# Tuning a nanobody against a bacterial prophage protein

The target is a bacterial prophage protein, or possibly one domain of it.

Target sequence: MRDFTLRFSDKADFRAFLRKLNWEEDEELQNAILVDEIGFTFSESGVSADGEPEYTRDEGYFVNIRLLDDGFDESVFREWVVTPERPLREWF

The binder is a 119-residue nanobody (VHH).

Starting sequence: QVQLQESGGGLVQAGGSLRLSCAASERYYGIISMGWYRQAPGKEREFVATINFIGSTKYADSVKGRFTISRDNAKNTVYLQMNSLKPEDTAVYYCAADSFRSPEEYTYWGQGTQVTVSS

Here is the predicted structure of the unmutated complex.
């Protein structure tokens, strides 16, 4: 098994990626790859004048994937693969 | 840009075998699938077989059980093992590839390799 974090510009970009793969019509593909759609994430950017946290949306729309077989050609995802400094989900 | 080079065609007797190869020039294009089509004189190009990046294969009914598609990701190469060849398999065989960088409706094509099956 191999795990990757993918970054897209937004949800529409991720949906276009799935459409190009024919994801919705390919049950074999759906069973071969686990998809964890994280989406947009937010970081605390400061504190307001009244002491409340302020947040800024991080760049990117994030999706974790797990390839269930080591024989898959992961280079197909190369354009979108990122290595975040921190896990986007705790089990990572 | 993806460039495809076929090889392995030739003349063979009915019942014989051939193995076609197709090498892609660019490993980094995110190739989703590669496959084979064929065109006999006076006929339209027809689907033969495909294999995608997870190893899933599809075959035309006319070749099921006789042809086997496979790939070598390290060499960025796809193979078509053709067994029990029949005269009706005579055609120019074209390699095709689809990738994320191709236009949605466009597939990259090779130049073709001739397969001739004599009775």
């Amino acid at each position: 098994m191999r795990d990757f974090t993918l970054r897209f510009s937004d949800k529409a970009d991720f949906r276009a990626f799935l459409r190009k793969l024919n994801w919705e019509e390919d049950e074999e593909l759906q069973n071969a790859i686990l998809v964890d759609e994280i989406g947009f994430t937010f970081s605390e950017s400061g504190v307001s004048a009244d002491g409340e946290p302020e947040y800024t949306r991080d760049e990117g729309y994030f999706v974790n994937i797990r390839l269930l077989d080591d024989g898959f050609d992961e280079s197909v995802f190369r354009e979108w693969v990122v290595t975040p400094e921190r896990p986007l989900r705790e089990w990572f | 840009q993806v460039q495809l080079q076929e090889s392995g065609g030739g003349l063979v007797q009915a019942g014989g075998s051939l193995r076609l190869s197709c090498a892609a020039s660019e490993r980094y294009y995110g190739i989703i699938s590669m496959g084979w089509y064929r065109q006999a004189p006076g006929k339209e190009r027809e689907f033969v077989a495909t294999i995608n990046f997870i190893g899933s294969t599809k075959y035309a009914d006319s070749v099921k059980g006789r042809f086997t598609i496979s790939r070598d990701n390290a060499k960025n190469t796809v193979y078509l093992q053709m067994n029990s060849l029949k005269p009706e398999d005579t055609a120019v065989y074209y390699c095709a590839a689809d990738s994320f960088r191709s236009p949605e409706e466009y597939t990259y094509w090779g130049q073709g390799t001739q397969v001739t099956v004599s009775s």

The site is mostly helical, with hydrophobic target residues such as F17, L21, L29, V76 and W80 among charged ones such as K20, E28 and E79. Numbering runs sequentially along each chain and follows no antibody scheme.

All structures and binding effects here are computed, not measured. Each candidate adds mutations to the template, the best design so far, which is initially the starting sequence.

## I32->F/S56->K

Q: What do a ring in CDR1 and a positive charge in CDR2 do?

A: I32->F/S56->K is expected to be a much weaker binder. In the template, I32 rests against target K20 and L21, and S56 hydrogen-bonds to target E28. The candidate has no reliable pose, so crowding by the larger side chains is only a guess.

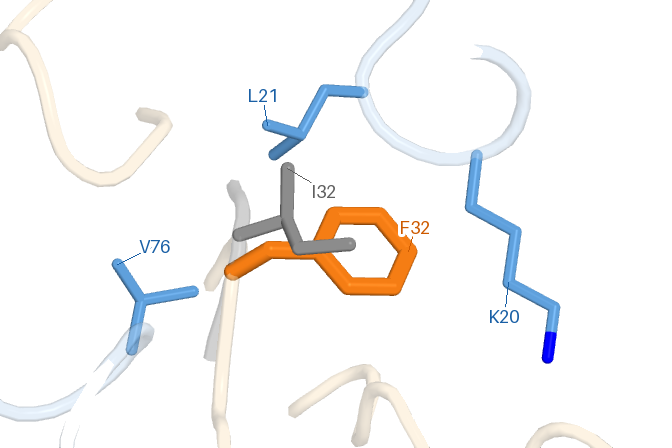
I32->F beside target K20, L21 and V76, with the old side chain gray, the new one orange and target residues blue. These views use one predicted model apiece and draw its polar contacts as dashes; the text follows the consensus of the predictions, so the two can differ.

## I31->L/E104->R

Q: How does an isomer swap in CDR1 combine with a charge reversal in CDR3?

A: The calculation disfavors I31->L/E104->R. Binder I31 only grazes target V76, as E104 does target K20. With the new pose uncertain, these marginal contacts explain little.

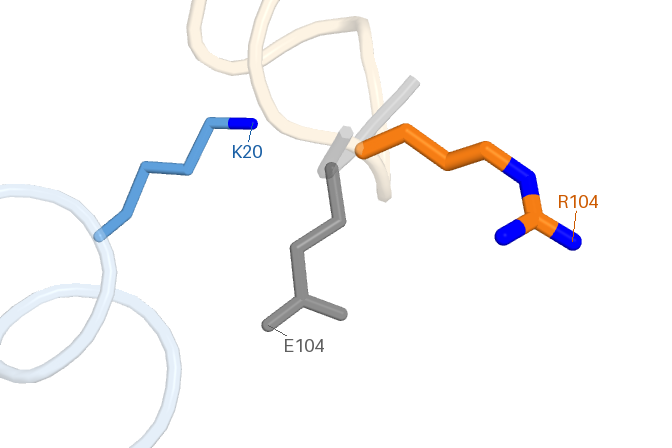
E104->R beside target K20.

## F53->M/D98->Y

Q: What if CDR2 loses a ring and CDR3 gains one?

A: F53->M/D98->Y is strongly disfavored by the calculation. Binder F53 nestles among target L21, L29, I33, V76 and F77, while D98 forms a salt bridge with target K20. No dependable pose emerges; losing the ring, the charge or both could be responsible.

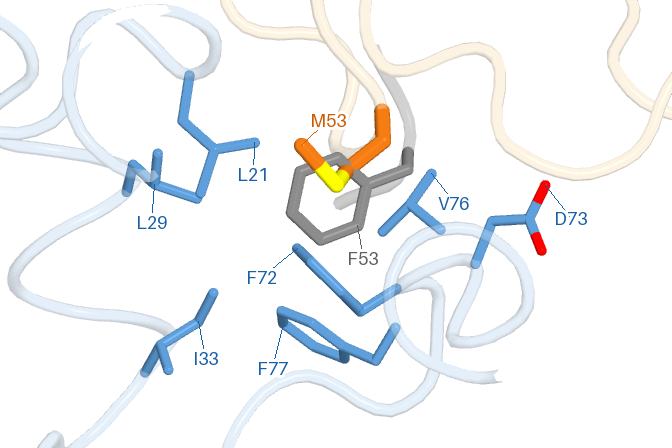
F53->M among target L21, L29, I33, V76 and F77.

## F100->I/R101->H

Q: How do two smaller side chains fare in CDR3?

A: F100->I/R101->H is expected to be a stronger binder and becomes the template. I100 keeps the ring's contacts with target F17, K20, L21 and W80, though not V76. Where R101 skimmed target E79, H101 packs and hydrogen-bonds with it. Binder G30 and S102 also gain backbone hydrogen bonds to target S75 and K20, respectively. The loops may sit better, but neither mutation can be credited alone.

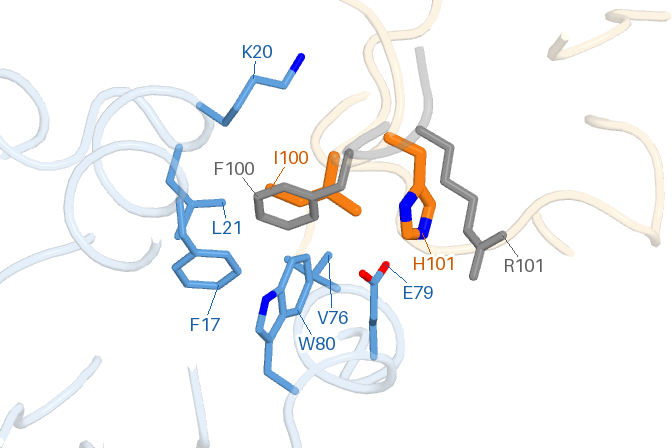
F100->I/R101->H with target F17, K20, L21, V76, E79 and W80.

## G30->L/I31->F

Q: What does extra hydrophobic bulk do in CDR1?

A: G30->L/I31->F is expected to bind much more weakly. The backbone of G30 bonds to target S75, and I31 brushes target D73, S75 and V76. The loop may need glycine's small size or flexibility, although there is no trustworthy pose to check.

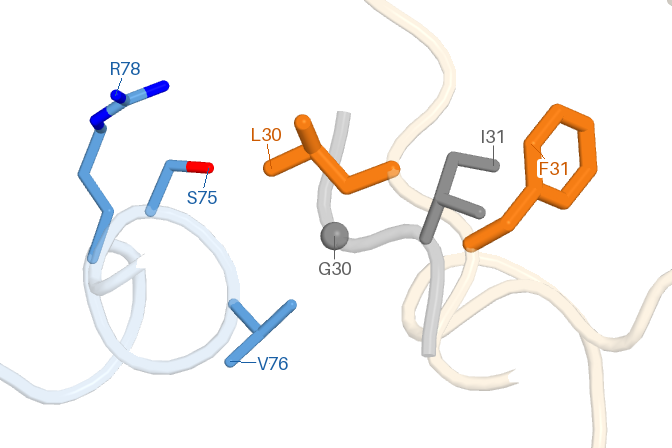
G30->L/I31->F near target S75, V76 and R78.

## S99->D/P103->W

Q: What about an acid and a tryptophan in CDR3?

A: S99->D/P103->W is disfavored by the calculation. Both original residues make backbone hydrogen bonds with target K20, whereas D99 hardly reaches it and W103 finds no lasting partner. Binder D98 gains a salt bridge to K20, but E104 loses one to target R19, suggesting an unhelpful loop rearrangement.

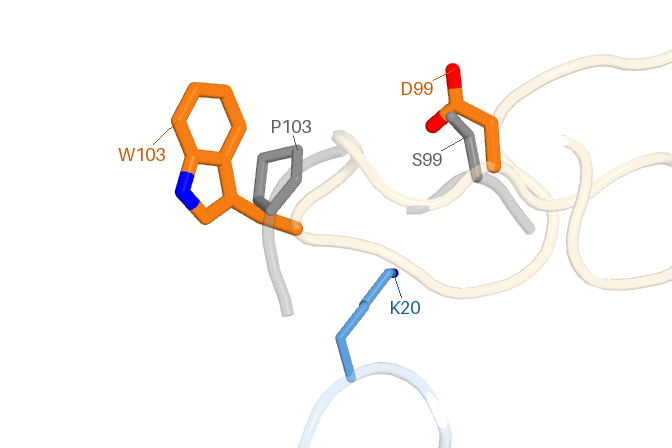
S99->D/P103->W around target K20.

## G55->R

Q: What happens when a CDR2 glycine becomes arginine?

A: The calculation favors G55->R, and it joins the template. G55 has no stable contact, while R55 hydrogen-bonds to the backbone of target G71. The long side chain probably helps by reaching a target loop that glycine cannot.

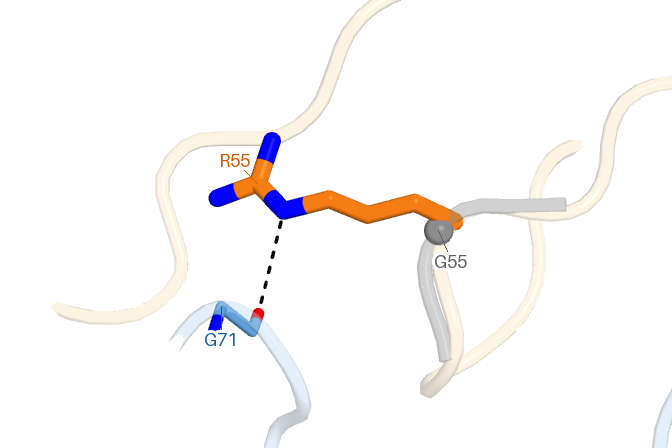
G55->R beside target G71.

## G30->E/P103->L

Q: How do an acid in CDR1 and a leucine in CDR3 fare?

A: G30->E/P103->L is expected to be a far weaker binder. Position 30 just skims target S75 and V76 either way. L103 trades proline's backbone bond with target K20 for packing against target D13, F17 and W80. Other CDR3 contacts appear too, but I100 loses target L21 and V76, and H101 its bond to target E79. The new contacts may displace more valuable ones.

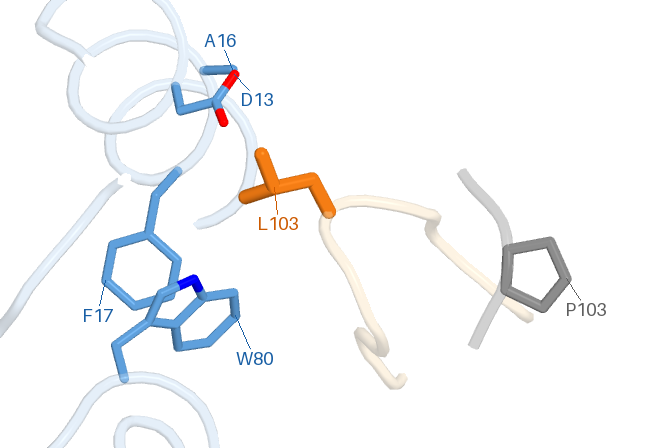
P103->L with target D13, A16, F17 and W80, the old binder overlaid on the new pose.

## I54->A/R55->G

Q: What follows from trimming two CDR2 neighbors?

A: The calculation strongly disfavors I54->A/R55->G. I54 lies against target E28, L29 and F72, of which alanine keeps only F72, and returning to G55 removes the bond to target G71. The pose shifts and binder F53 loses target I33, so the pair may help brace the loop.

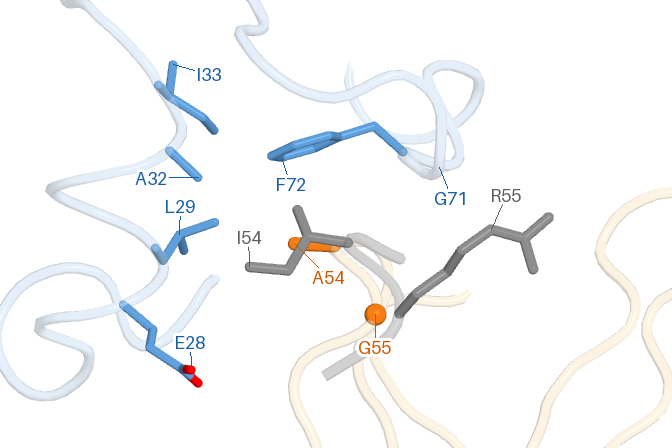
I54->A/R55->G with target E28, L29, I33, G71 and F72.

## I31->K/S99->T

Q: What do lysine in CDR1 and threonine in CDR3 bring?

A: Much weaker binding is expected from I31->K/S99->T. Binder I31 lightly touches target D73, S75 and V76, and S99 grazes target K20. The candidate cannot be placed with confidence, and those faint contacts do not explain so large a drop.

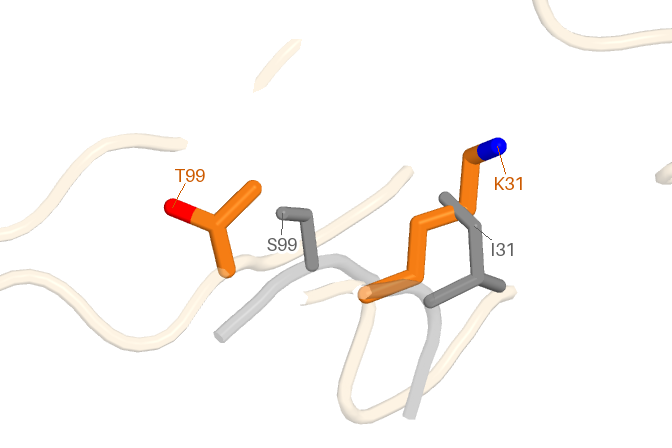
I31->K/S99->T, with no target residue close enough to draw.

## Y28->S/S33->V

Q: What if CDR1 swaps a tyrosine for serine and a serine for valine?

A: Y28->S/S33->V is favored by the calculation, and both mutations carry forward. Y28 only brushed target R78, and neither new residue holds a contact. However, binder Y29 now packs and hydrogen-bonds with target E79. In CDR3, I100 gains a backbone bond to target K20 and loses V76, while S102 and P103 shed bonds to K20. The benefit looks indirect, perhaps through loop shape.

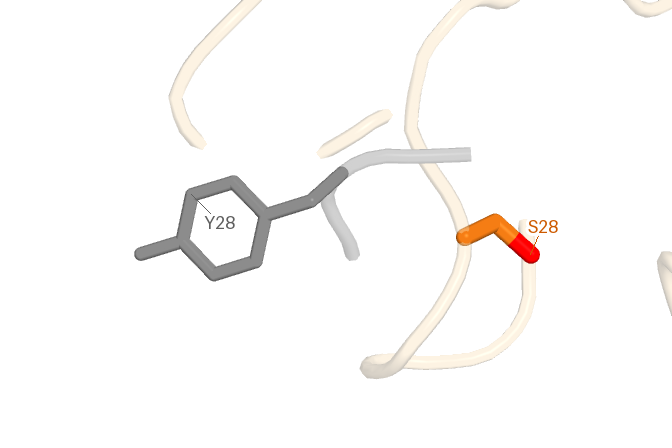
Y28->S, with the old binder overlaid on the new pose and no target residue close enough to draw.

## F53->T

Q: How does a small polar residue compare with the CDR2 phenylalanine?

A: F53->T is expected to be a much weaker binder. Packing with target L21, L29, I33, V76 and F77 disappears, along with a backbone bond to target D73, and T53 meets only target F72. Threonine seems too small to fill this hydrophobic patch.

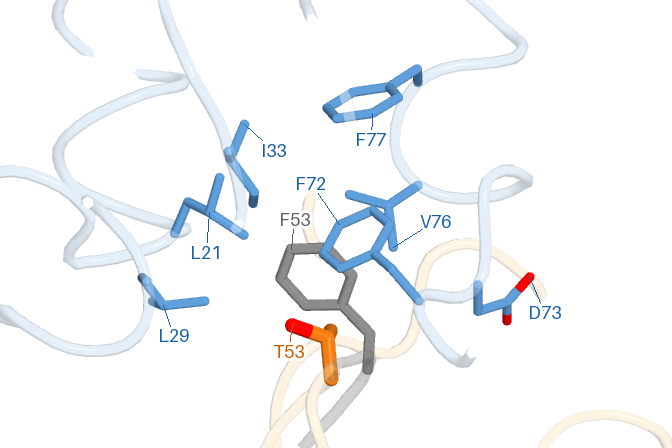
F53->T among target L21, L29, I33, F72, V76 and F77.

## I54->V/E104->D

Q: What does removing one carbon each from CDR2 and CDR3 do?

A: I54->V/E104->D is disfavored by the calculation. V54 keeps target L29 and F72 and exchanges E28 for A32 and I33. D104 retains the salt bridge to target R19 and adds one to K20, but stops packing against them. Shorter side chains may fit less snugly, though the contacts give no clear cause.

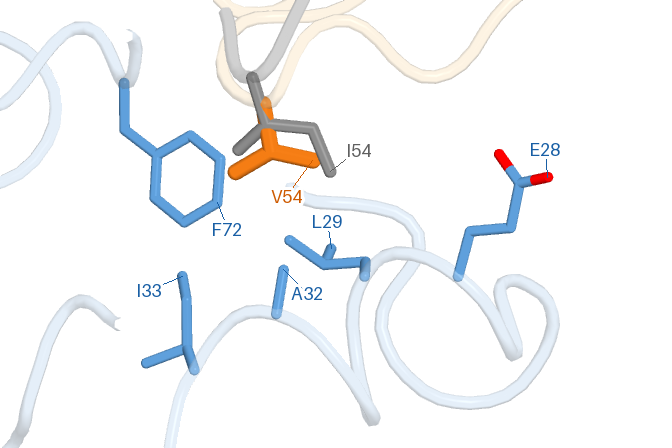
I54->V with target E28, L29, A32, I33 and F72.

## E104->Y

Q: What if that CDR3 glutamate becomes aromatic?

A: E104->Y is expected to bind about as well as the template, which stays unchanged. Tyrosine gives up the salt bridge to target R19 and the contact with K20, but still lies against R19. The charge therefore appears dispensable.

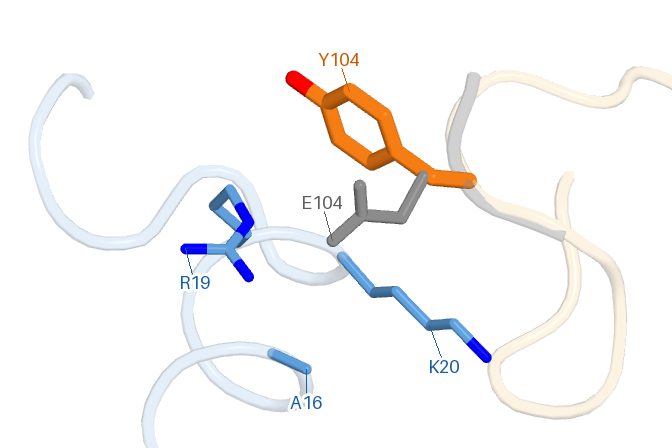
E104->Y near target A16, R19 and K20.

## S99->D/S102->G

Q: How do aspartate and glycine compare with two CDR3 serines?

A: S99->D/S102->G is expected to be a weaker binder. G102 preserves the backbone bond to target K20, and position 99 goes from no stable contact to grazing that lysine. Binder D98 gains a salt bridge there, but I100 loses its backbone bond and Y29 releases target E79, which may outweigh the gain.

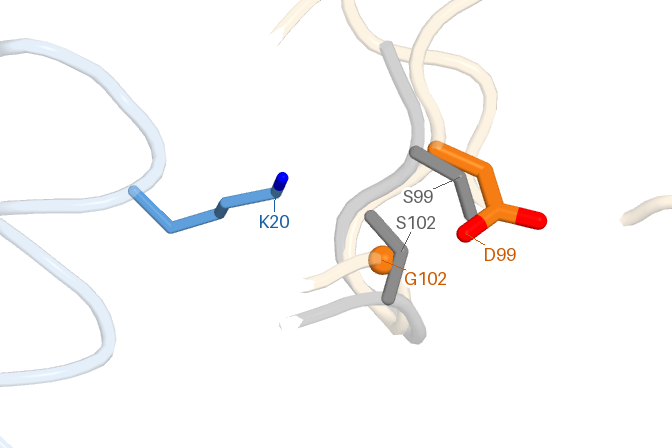
S99->D/S102->G around target K20.

## I54->Y

Q: What does a tyrosine do at position 54 of CDR2?

A: The calculation disfavors I54->Y. Tyrosine keeps isoleucine's packing partners and adds hydrogen bonds to target D26 and the L29 backbone. Yet binder F53 loses target I33, and Y29 loses target E79. Accommodating the ring may cost more than its new bonds return.

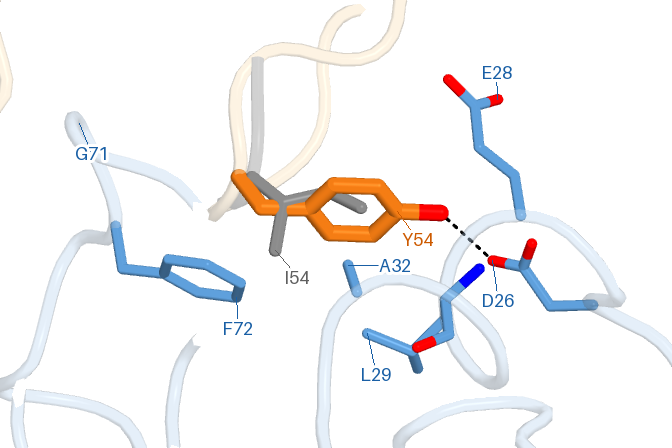
I54->Y with target D26, E28, L29 and F72.

## Y29->N/I32->Y

Q: What if CDR1 loses one tyrosine and gains another?

A: Y29->N/I32->Y is heavily disfavored by the calculation. Y29 lies across target S75, R78 and E79, and asparagine holds none of them. Y32 keeps target K20 and L21, adding V76 and a bond to the K20 backbone, while binder G30 loses its bond to S75. A loosened CDR1 is plausible, with either mutation a possible cause.

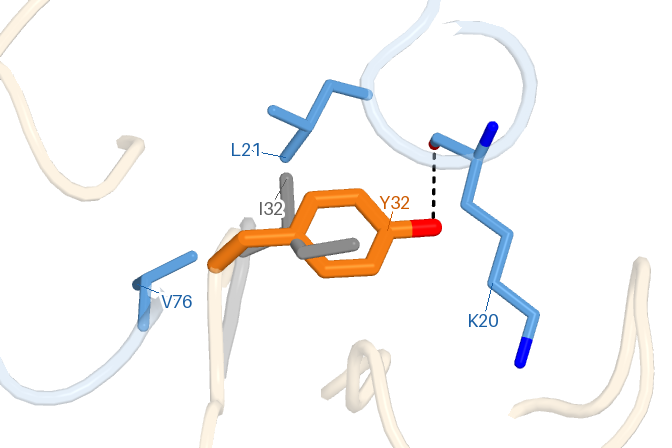
I32->Y beside target K20, L21 and V76.

## I100->Y

Q: How does tyrosine compare with isoleucine in CDR3?

A: I100->Y is expected to be a far weaker binder. Tyrosine still meets target F17, K20 and W80, but loses L21 and the backbone bond to K20. Binder Y29 also parts from target S75 and E79. The larger, hydroxyl-tipped ring probably suits this hydrophobic spot poorly.

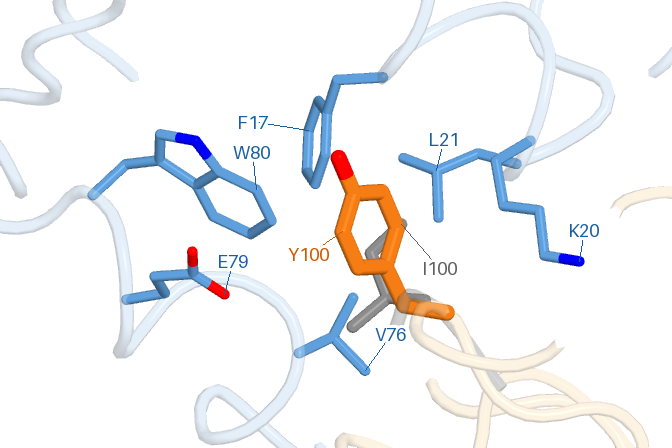
I100->Y among target F17, K20, L21 and W80.

## R55->K/S56->Q

Q: What do two charge-preserving swaps do in CDR2?

A: Weaker binding is expected from R55->K/S56->Q. Q56 keeps serine's hydrogen bond to target E28 and adds packing, but K55 loses arginine's bond to target G71. That loss is a plausible cause, given the predicted benefit of G55->R alone.

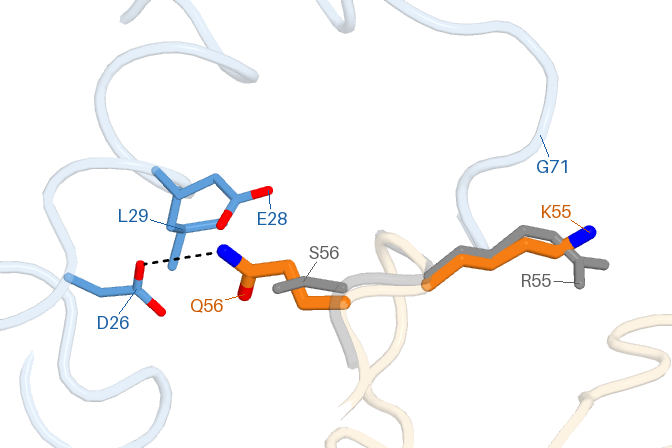
R55->K/S56->Q with target D26, E28, L29 and G71.

## What this target wants

The best design carries Y28->S/S33->V/G55->R/F100->I/R101->H. It has a confidently predicted interface and is expected to be a much stronger binder than the start.

Final sequence: QVQLQESGGGLVQAGGSLRLSCAASERSYGIIVMGWYRQAPGKEREFVATINFIRSTKYADSVKGRFTISRDNAKNTVYLQMNSLKPEDTAVYYCAADSIHSPEEYTYWGQGTQVTVSS

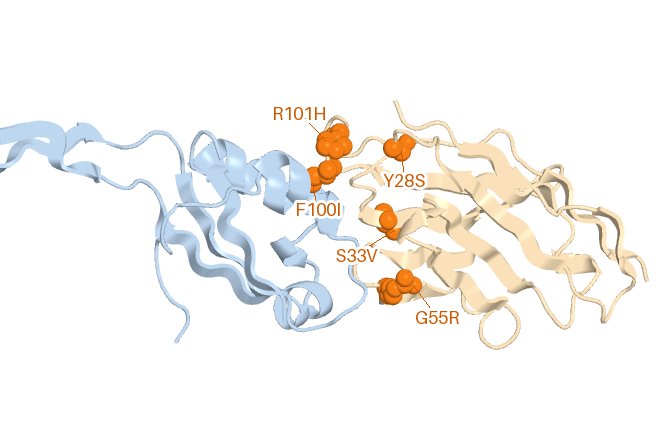
The final complex, with the target pale blue, the binder pale orange and side chains that differ from the start as orange spheres.

The predictions favor a hydrophobic center: aromatic F53 against target L21, L29, I33, V76 and F77, with branched aliphatic side chains around it. I54 covers target E28, L29 and F72, I32 meets target K20 and L21, and I100 shares those two while reaching target F17 and W80.

Around that center, they favor polar partners with suitable reach: Y29 for target E79, R55 for the target G71 backbone and S56 for target E28. Binder G30 and S102 make backbone bonds to target S75 and K20, and framework R71 pairs with target D73. Position 104 tolerates either glutamate or tyrosine.

The clearest things to avoid, by these predictions, are threonine at binder position 53 and tyrosine at 54 or 100. Paired mutations also argue, less directly, against shrinking I54, putting rings at 32, or replacing Y29, G30, I31, S99 or P103. Extra contacts tend not to be favored when they unseat existing ones.